Nanobody swaps against a cyanobacterial HTH transcription regulator

An aspartate in a loop near the target's C-terminus marks the binding site, which is otherwise built largely from helices that mix greasy side chains with glutamates. The target is a transcription regulator with a helix-turn-helix (HTH) domain from Cyanophyceae, and the sequence used may be just one domain of it. The binder is a 112-residue nanobody (VHH). All structures and binding effects here are predicted by computation, and none has been measured.

Target sequence: MQNIARISGKMTLTINPESYGKLLSKYLPKVITNEAENERALSIAETLSNQSDLTPEEEQLLDLLVTLIEDFETKQYTFENNSTPLSRLHFLMEANNLRQSDLLDIFGSKGIASEVFNGKRQISKNHAVRLGARFNVDPALFLV

Starting nanobody: EVQLVESGGGLVQAGGSLRLSCVASPIKILINTVAWYRQPPGNERDWVATIFLTRTYYADSVKGRFTVSRDNAKNTLYLQMNSLEPEDTATYYCWDLMSNIWGQGTLVTVSS

Modelled complex:
Amino acid sequence: MQNIARISGKMTLTINPESYGKLLSKYLPKVITNEAENERALSIAETLSNQSDLTPEEEQLLDLLVTLIEDFETKQYTFENNSTPLSRLHFLMEANNLRQSDLLDIFGSKGIASEVFNGKRQISKNHAVRLGARFNVDPALFLV
Amino acid sequence: EVQLVESGGGLVQAGGSLRLSCVASPIKILINTVAWYRQPPGNERDWVATIFLTRTYYADSVKGRFTVSRDNAKNTLYLQMNSLEPEDTATYYCWDLMSNIWGQGTLVTVSS
Repeated sequence: MQNIARISGKMTLTINPESYGKLLSKYLPKVITNEAENERALSIAETLSNQSDLTPEEEQLLDLLVTLIEDFETKQYTFENNSTPLSRLHFLMEANNLRQSDLLDIFGSKGIASEVFNGKRQISKNHAVRLGARFNVDPALFLV
Repeated sequence: EVQLVESGGGLVQAGGSLRLSCVASPIKILINTVAWYRQPPGNERDWVATIFLTRTYYADSVKGRFTVSRDNAKNTLYLQMNSLEPEDTATYYCWDLMSNIWGQGTLVTVSS
């Protein structure tokens, strides 16, 4: 049902504003500034993630909550794990025993690949989508 | 510091089932990209399955036989392995992408 609208184009957003507004009013998501607020956000995310069928509105809220939680927790862990889009790509390559040469088809050219791996070029949105498909992960992992 | 501890490995007959567990701390499995990998004896590590929020992904070799799940209250990731074959014999590892931390592994041996 939902996918018919997406197939027809970008005007296919399935979010109902009234339904989404009710969810926002119920859960009151906000920028997280302390641990108590983060625990609240985690509890809501857990509630949503445990449901067997999420509406498109609930999926959007869950994505928002995860973004807010990650923003807070990344600040808590930035010194300790130092993760970047490029380092996440390297982690995946190491985990899967891949070399840069194994990913040339994703980047389209050896020159572009070299610039990405040397940090001279950011991973583009198009490349992030291809990497996400290649590694079975969310493309957002490769974007700033 | 991030820690991942696997358990539940052992010896099982072909056609049998086994459930592996991975307890994480202090990261929350719910909001992280966490995966199962395995290393067969004398071979390189193979990707098995990944979970992130409501999304799950499986290697073609295990699709339909293996299921990932999690228990957020225990901060534990599970791998339910059904219809086991001798080719599933390996040390199974839990891995967190963002921290690049691996567990110590748990050995699964499938006998014919």

Numbering runs sequentially along each chain and follows no antibody scheme. In the starting model, the binder's CDR1 lies along target residues from L42 to Y77. CDR2 reaches the target's L62 and V66, as well as N136 and the loop aspartate, D138. CDR3 and nearby framework residues cover the target helix that runs through R88, F91, L92 and A95. Each mutant carries one swap in the binder and is compared with the baseline, the best design up to that point.

1. Y57L. Predicted affinity for the target worsens sharply. In the baseline, this CDR2 tyrosine rests against the target's N136. With leucine there, the model cannot place the binder reliably, so there are no new contacts to inspect. A flat ring with a polar tip is a natural partner for an asparagine amide, and a shorter, purely aliphatic side chain is probably a poor substitute.

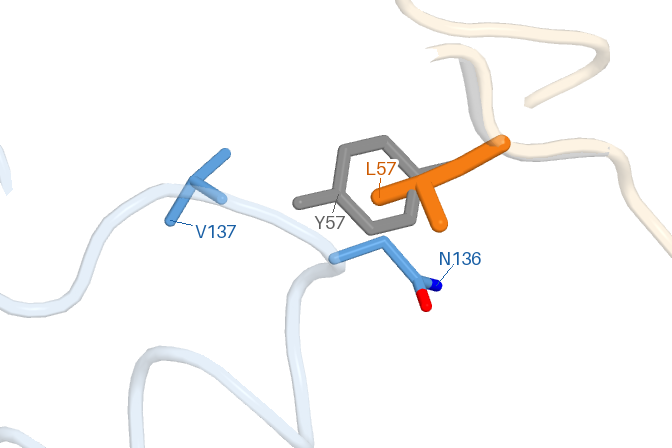
Y57L laid onto the baseline pose near target N136 and V137, with the old side chain in gray, the new one in orange and target residues in blue. Each close-up shows one of several predicted models, with close polar atoms joined by dashes; only those that persist from model to model count as bonds in the text.

2. With L53D, the binder is predicted to hold the target far less firmly. L53, in CDR2, sits against the target's L62 and V66, and the aspartate mutant yields no dependable binding geometry. The likely problem is that aspartate gives up hydrophobic contact and brings a charge to a surface that cannot compensate it. The target's D63 is close by and may add repulsion.

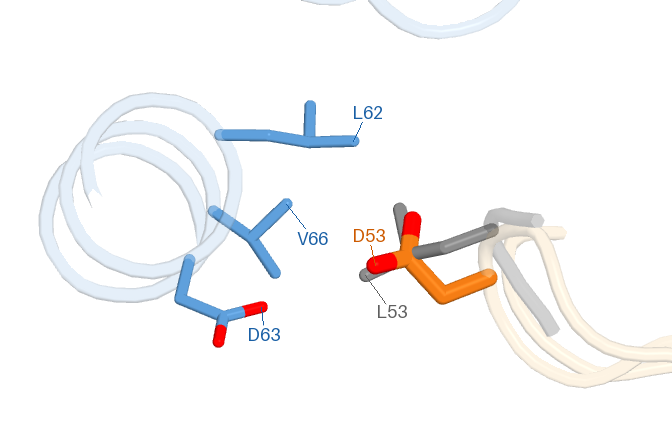
L53D laid onto the baseline pose, with target L62, D63 and V66.

3. The takeaway for T54Q is that predicted binding improves. The CDR2 threonine touches only the target's S49. Glutamine keeps that contact and also reaches the target's own L54, in the loop just past the helix. Extra length is a plausible source of the gain, since glutamine can extend to the leucine while keeping a polar end that tolerates water. T54Q is carried forward into the baseline.

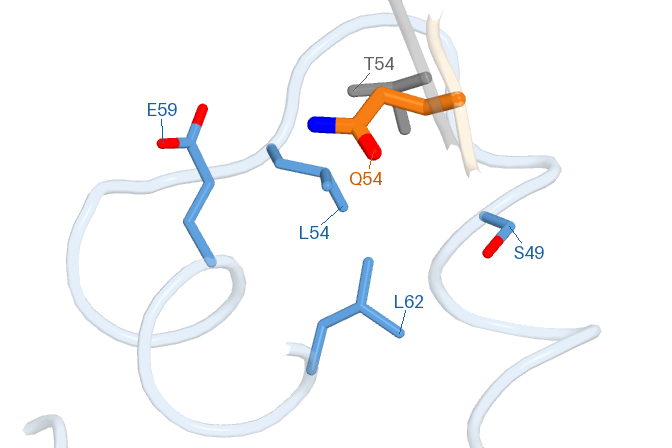
T54Q with target S49, L54, E59 and L62.

4. I31L lowers the computed affinity. The CDR1 isoleucine contacts both V66 and I69 on a target helix, whereas leucine keeps I69 and loses V66. The two side chains are equal in size and similarly greasy, which points to shape as the cause. Isoleucine branches at the beta carbon, next to the backbone, and leucine branches one carbon farther out, where it seems to fit less well.

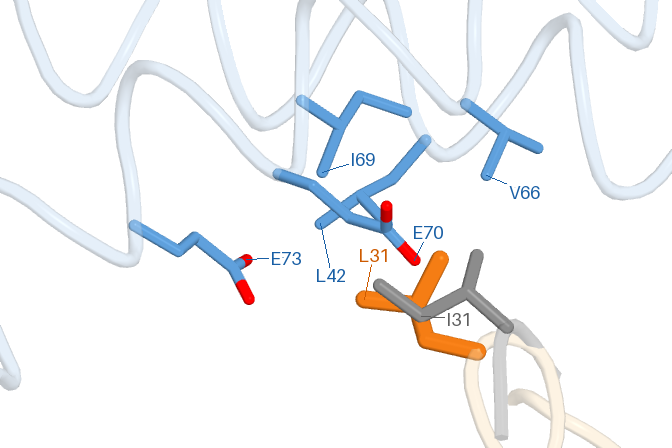
I31L with target L42, V66, I69, E70 and E73.

5. With L97S, the modelled hold on the target is much weaker. In the baseline, this CDR3 leucine nestles among the target's R88, L92 and L141. Serine leaves all of them and makes a backbone hydrogen bond to the target's S83 instead. Elsewhere, the binder's K28 loses a salt bridge to target E73, and its R45 loses a hydrogen bond to the backbone of target A95. New contacts near CDR1, including binder L30 against target L42, do not make up the difference. Serine is probably too small and polar to fill the space that leucine vacates.

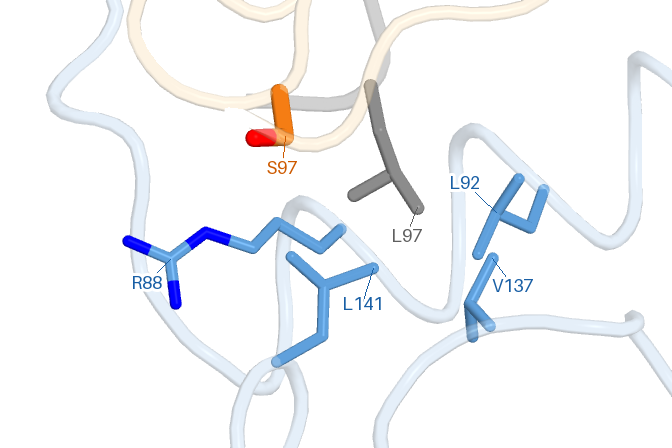
L97S with target R88, L92, V137 and L141.

6. For R55L, predicted binding deteriorates severely. R55, in CDR2, forms the salt bridge with the target's D138, and the leucine mutant has no trustworthy placement on the target. Leucine offers neither a positive charge nor a hydrogen-bond donor to the carboxylate. Loss of that pairing is the simplest reading, although leucine also lacks the reach of arginine.

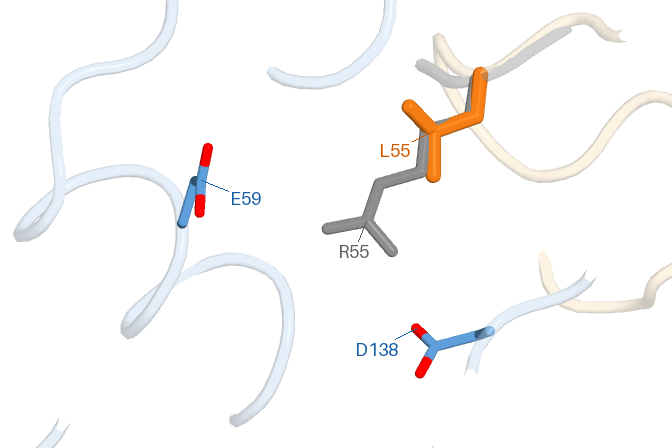
R55L laid onto the baseline pose, with target E59 and D138.

7. L97W brings a steep fall in predicted affinity. The leucine's contacts with target R88, L92 and L141 give way to a complex too uncertain to interpret. Tryptophan is hydrophobic, but its rigid double ring is likely too bulky for this recess. Taken with the serine mutant, the result suggests that the position needs a nonpolar side chain of about leucine's size.

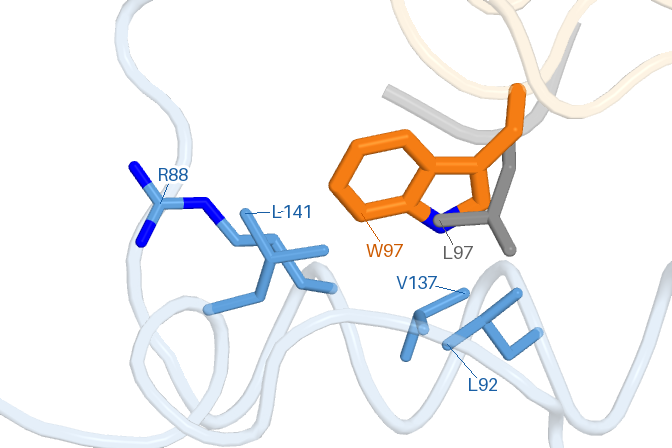
L97W with target R88, L92, V137 and L141.

8. With M98K, the binder is expected to grip the target far more weakly. The CDR3 methionine lies against the target's R88, and with lysine the model settles on no reliable arrangement. Both side chains are long and flexible, but methionine is neutral and can lie along an arginine at no electrostatic cost. Lysine would put a positive charge beside another, which may be what unsettles the complex.

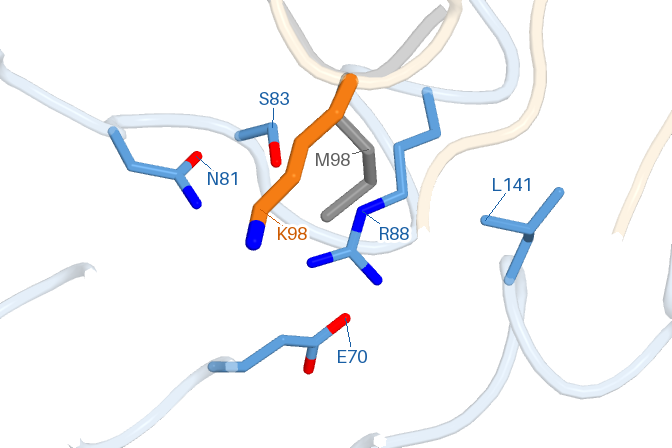
M98K laid onto the baseline pose, with target E70, N81, S83, R88 and L141.

9. The upshot of I31V is better predicted binding. Valine keeps the isoleucine's contacts with target V66 and I69 and adds L42. The surrounding CDR1 loop resettles: binder P26 moves from target F79 to Y77, binder I27 meets target E73, and binder K28 trades its salt bridge with E73 for a backbone hydrogen bond. The binder's Q54 also loses touch with target L54. Valine retains the beta branch that leucine lacks, and being smaller than isoleucine may let the loop seat more snugly. I31V joins T54Q in the baseline.

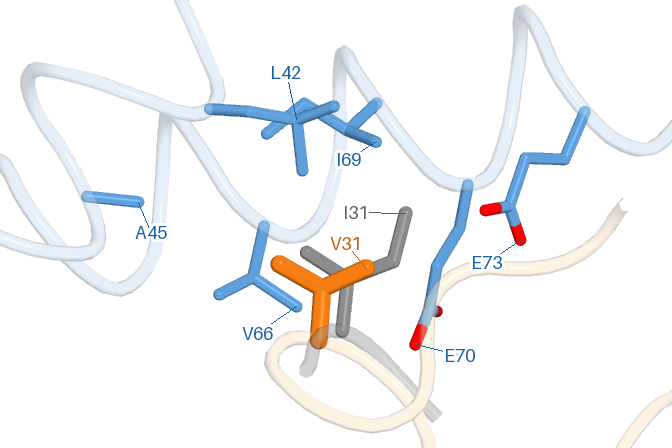
I31V with target L42, A45, V66, I69, E70 and E73.

10. L30T cuts the computed affinity heavily. L30, in CDR1, covers the target's A45 and E46, while threonine only grazes E46 and the whole binder shifts. Its neighbours P26, I27 and K28 lose their contacts with target Y77, E73 and L42, respectively, and the binder's M98 ends up against Y77. An alanine leaves a low spot on a helix that a leucine can fill. Threonine is probably too short and polar to anchor the loop there.

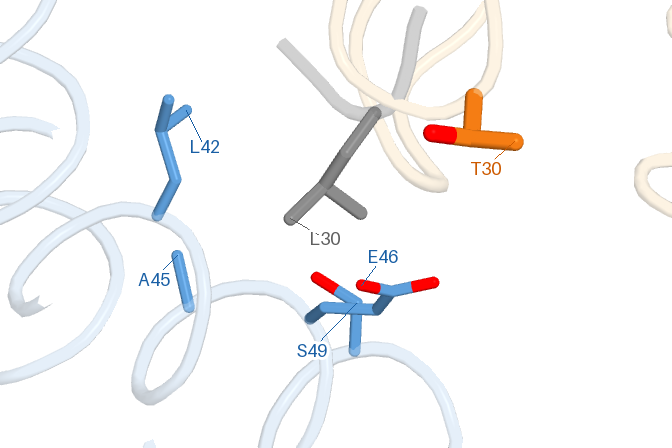
L30T with target L42, A45, E46 and S49.

11. With K28V, the predicted grip on the target is much looser. The CDR1 lysine touches target L42 and hydrogen-bonds to E73 through its backbone. Valine keeps L42 but loses the bond. The binder's I27 moves from E73 to Y77, where it gains a backbone hydrogen bond, while N32 lets go of E73 and M98 leaves target E70. Because the lost bond at position 28 belongs to the backbone, the effect is probably indirect. Valine may alter the loop's shape, and it removes a positive charge near the target's E39 and E73.

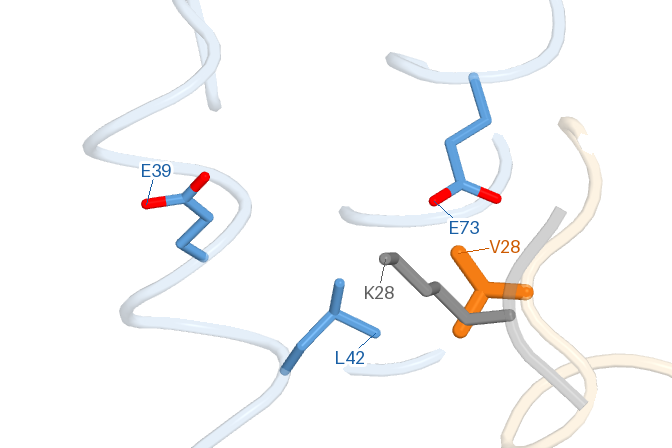
K28V with target E39, L42 and E73.

12. In the case of N100K, modelled binding deteriorates badly. The CDR3 asparagine rests on the target's F91 and hydrogen-bonds to E94. Lysine might seem a good match for that glutamate, yet the mutant cannot be positioned with any certainty. A compact amide may suit the spacing better than a long charged chain, particularly with the target's R88 nearby.

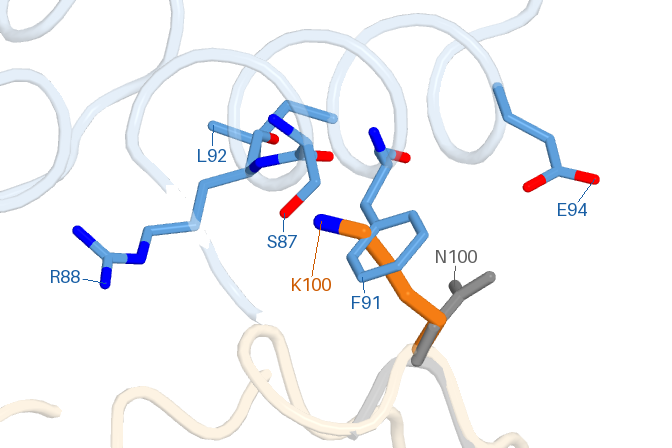
N100K laid onto the baseline pose, with target S87, R88, F91, L92 and E94.

13. N100G reduces predicted affinity, though less drastically than lysine does. Glycine loses the hydrogen bond to target E94 and only brushes F91. The binder's L97 picks up target L141, but over in CDR1, I27, K28 and N32 all lose their contacts with target E73. The local contacts do not explain that distant change. Both swaps at position 100 fit the idea that asparagine supplies a useful polar group at the right distance.

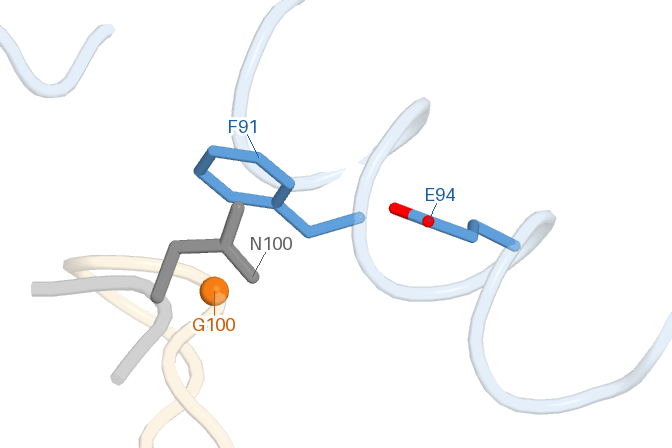
N100G with target F91 and E94.

14. With L53V, the binder is computed to hold the target less firmly. Valine still touches target L62 and V66, as leucine does, so the identity of its partners does not account for the drop. The visible loss is again in CDR1, where I27, K28 and N32 part from target E73. The shorter side chain may fill the patch less completely. Its penalty is milder than that of aspartate, consistent with hydrophobic character mattering most here and size coming second.

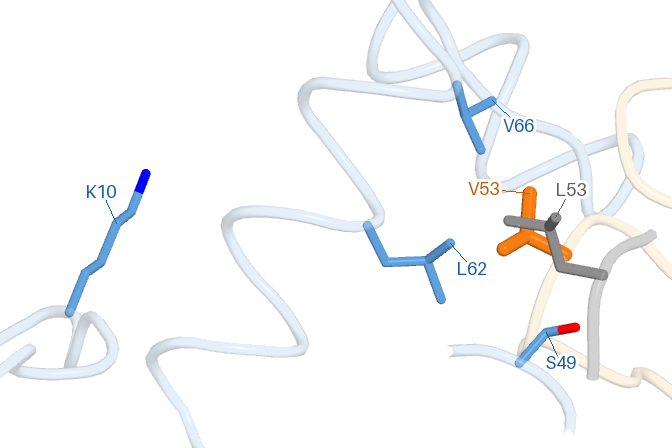
L53V with target K10, S49, L62 and V66.

15. The result for P26W is a large decline in predicted binding. The CDR1 proline sits against the target's Y77, while tryptophan finds no stable partner despite its larger surface. The binder's I27 and K28 also lose target E73, and V31 loses target V66. Proline restricts the backbone and stacks well on aromatic rings, so it may both shape the loop and secure its end against the tyrosine.

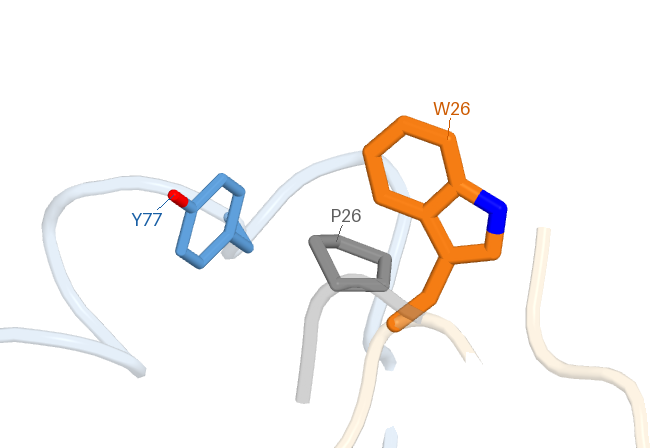
P26W with target Y77.

16. Y57I leaves the predicted affinity far lower. The tyrosine's contact with target N136 disappears, the binder adopts a different pose, and isoleucine lands on I7 near the target's N-terminus. The CDR1 contacts with target E73 are lost too. The new hydrophobic contact is best read as a symptom of displacement. Since leucine also fares poorly here, the position appears to need the tyrosine's ring, its hydroxyl or both.

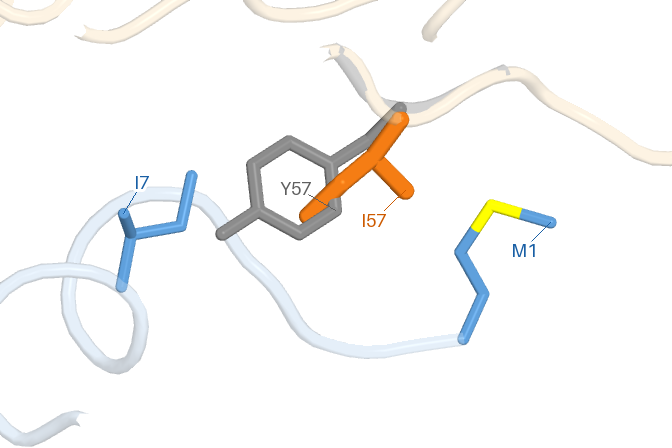
Y57I with target M1 and I7, the baseline binder being laid onto the mutant's pose.

The best design overall is T54Q/I31V. It is predicted to bind better than the starting nanobody, and its interface is modelled with confidence. Q54 has no steady target contact in this model, so the explanation for its earlier benefit remains tentative.

Final nanobody: EVQLVESGGGLVQAGGSLRLSCVASPIKILVNTVAWYRQPPGNERDWVATIFLQRTYYADSVKGRFTVSRDNAKNTLYLQMNSLEPEDTATYYCWDLMSNIWGQGTLVTVSS

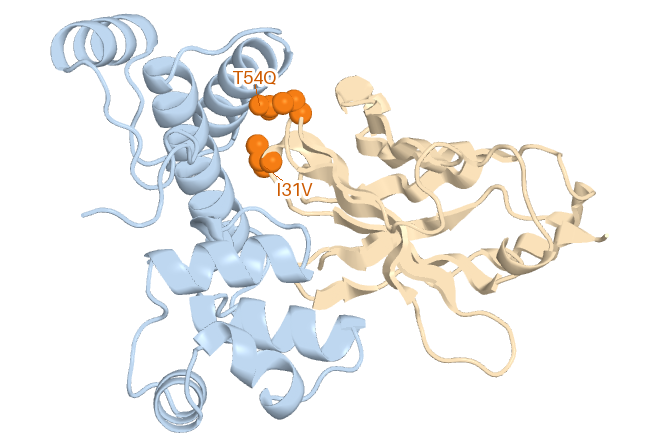
The final complex, with the target in pale blue, the binder in pale orange and the side chains that differ from the start as orange spheres.

For this target, the predictions favor hydrophobic side chains of closely matched size. In the binder, that means leucine at 30 over target A45 and E46, leucine at 53 against L62 and V66, and leucine at 97 beside R88 and L92. Position 31 does best with a small beta-branched valine among target L42, V66 and I69. Proline at 26 and lysine at 28 appear to keep CDR1 seated against target Y77 and E73.

Around those contacts, the models prefer arginine at 55 for target D138, tyrosine at 57 for N136, asparagine at 100 for F91 and E94, neutral methionine at 98 next to R88, and glutamine over threonine at 54. The binder's Y37, R45, W95 and W102 gather around target A95, and W47 meets N136, but no mutant tests their importance. The predictions argue against putting charge on the L62/V66 patch, lysine at 98 or 100, aliphatic residues at 55 or 57, tryptophan at 26 or 97, and shorter side chains at the leucine positions.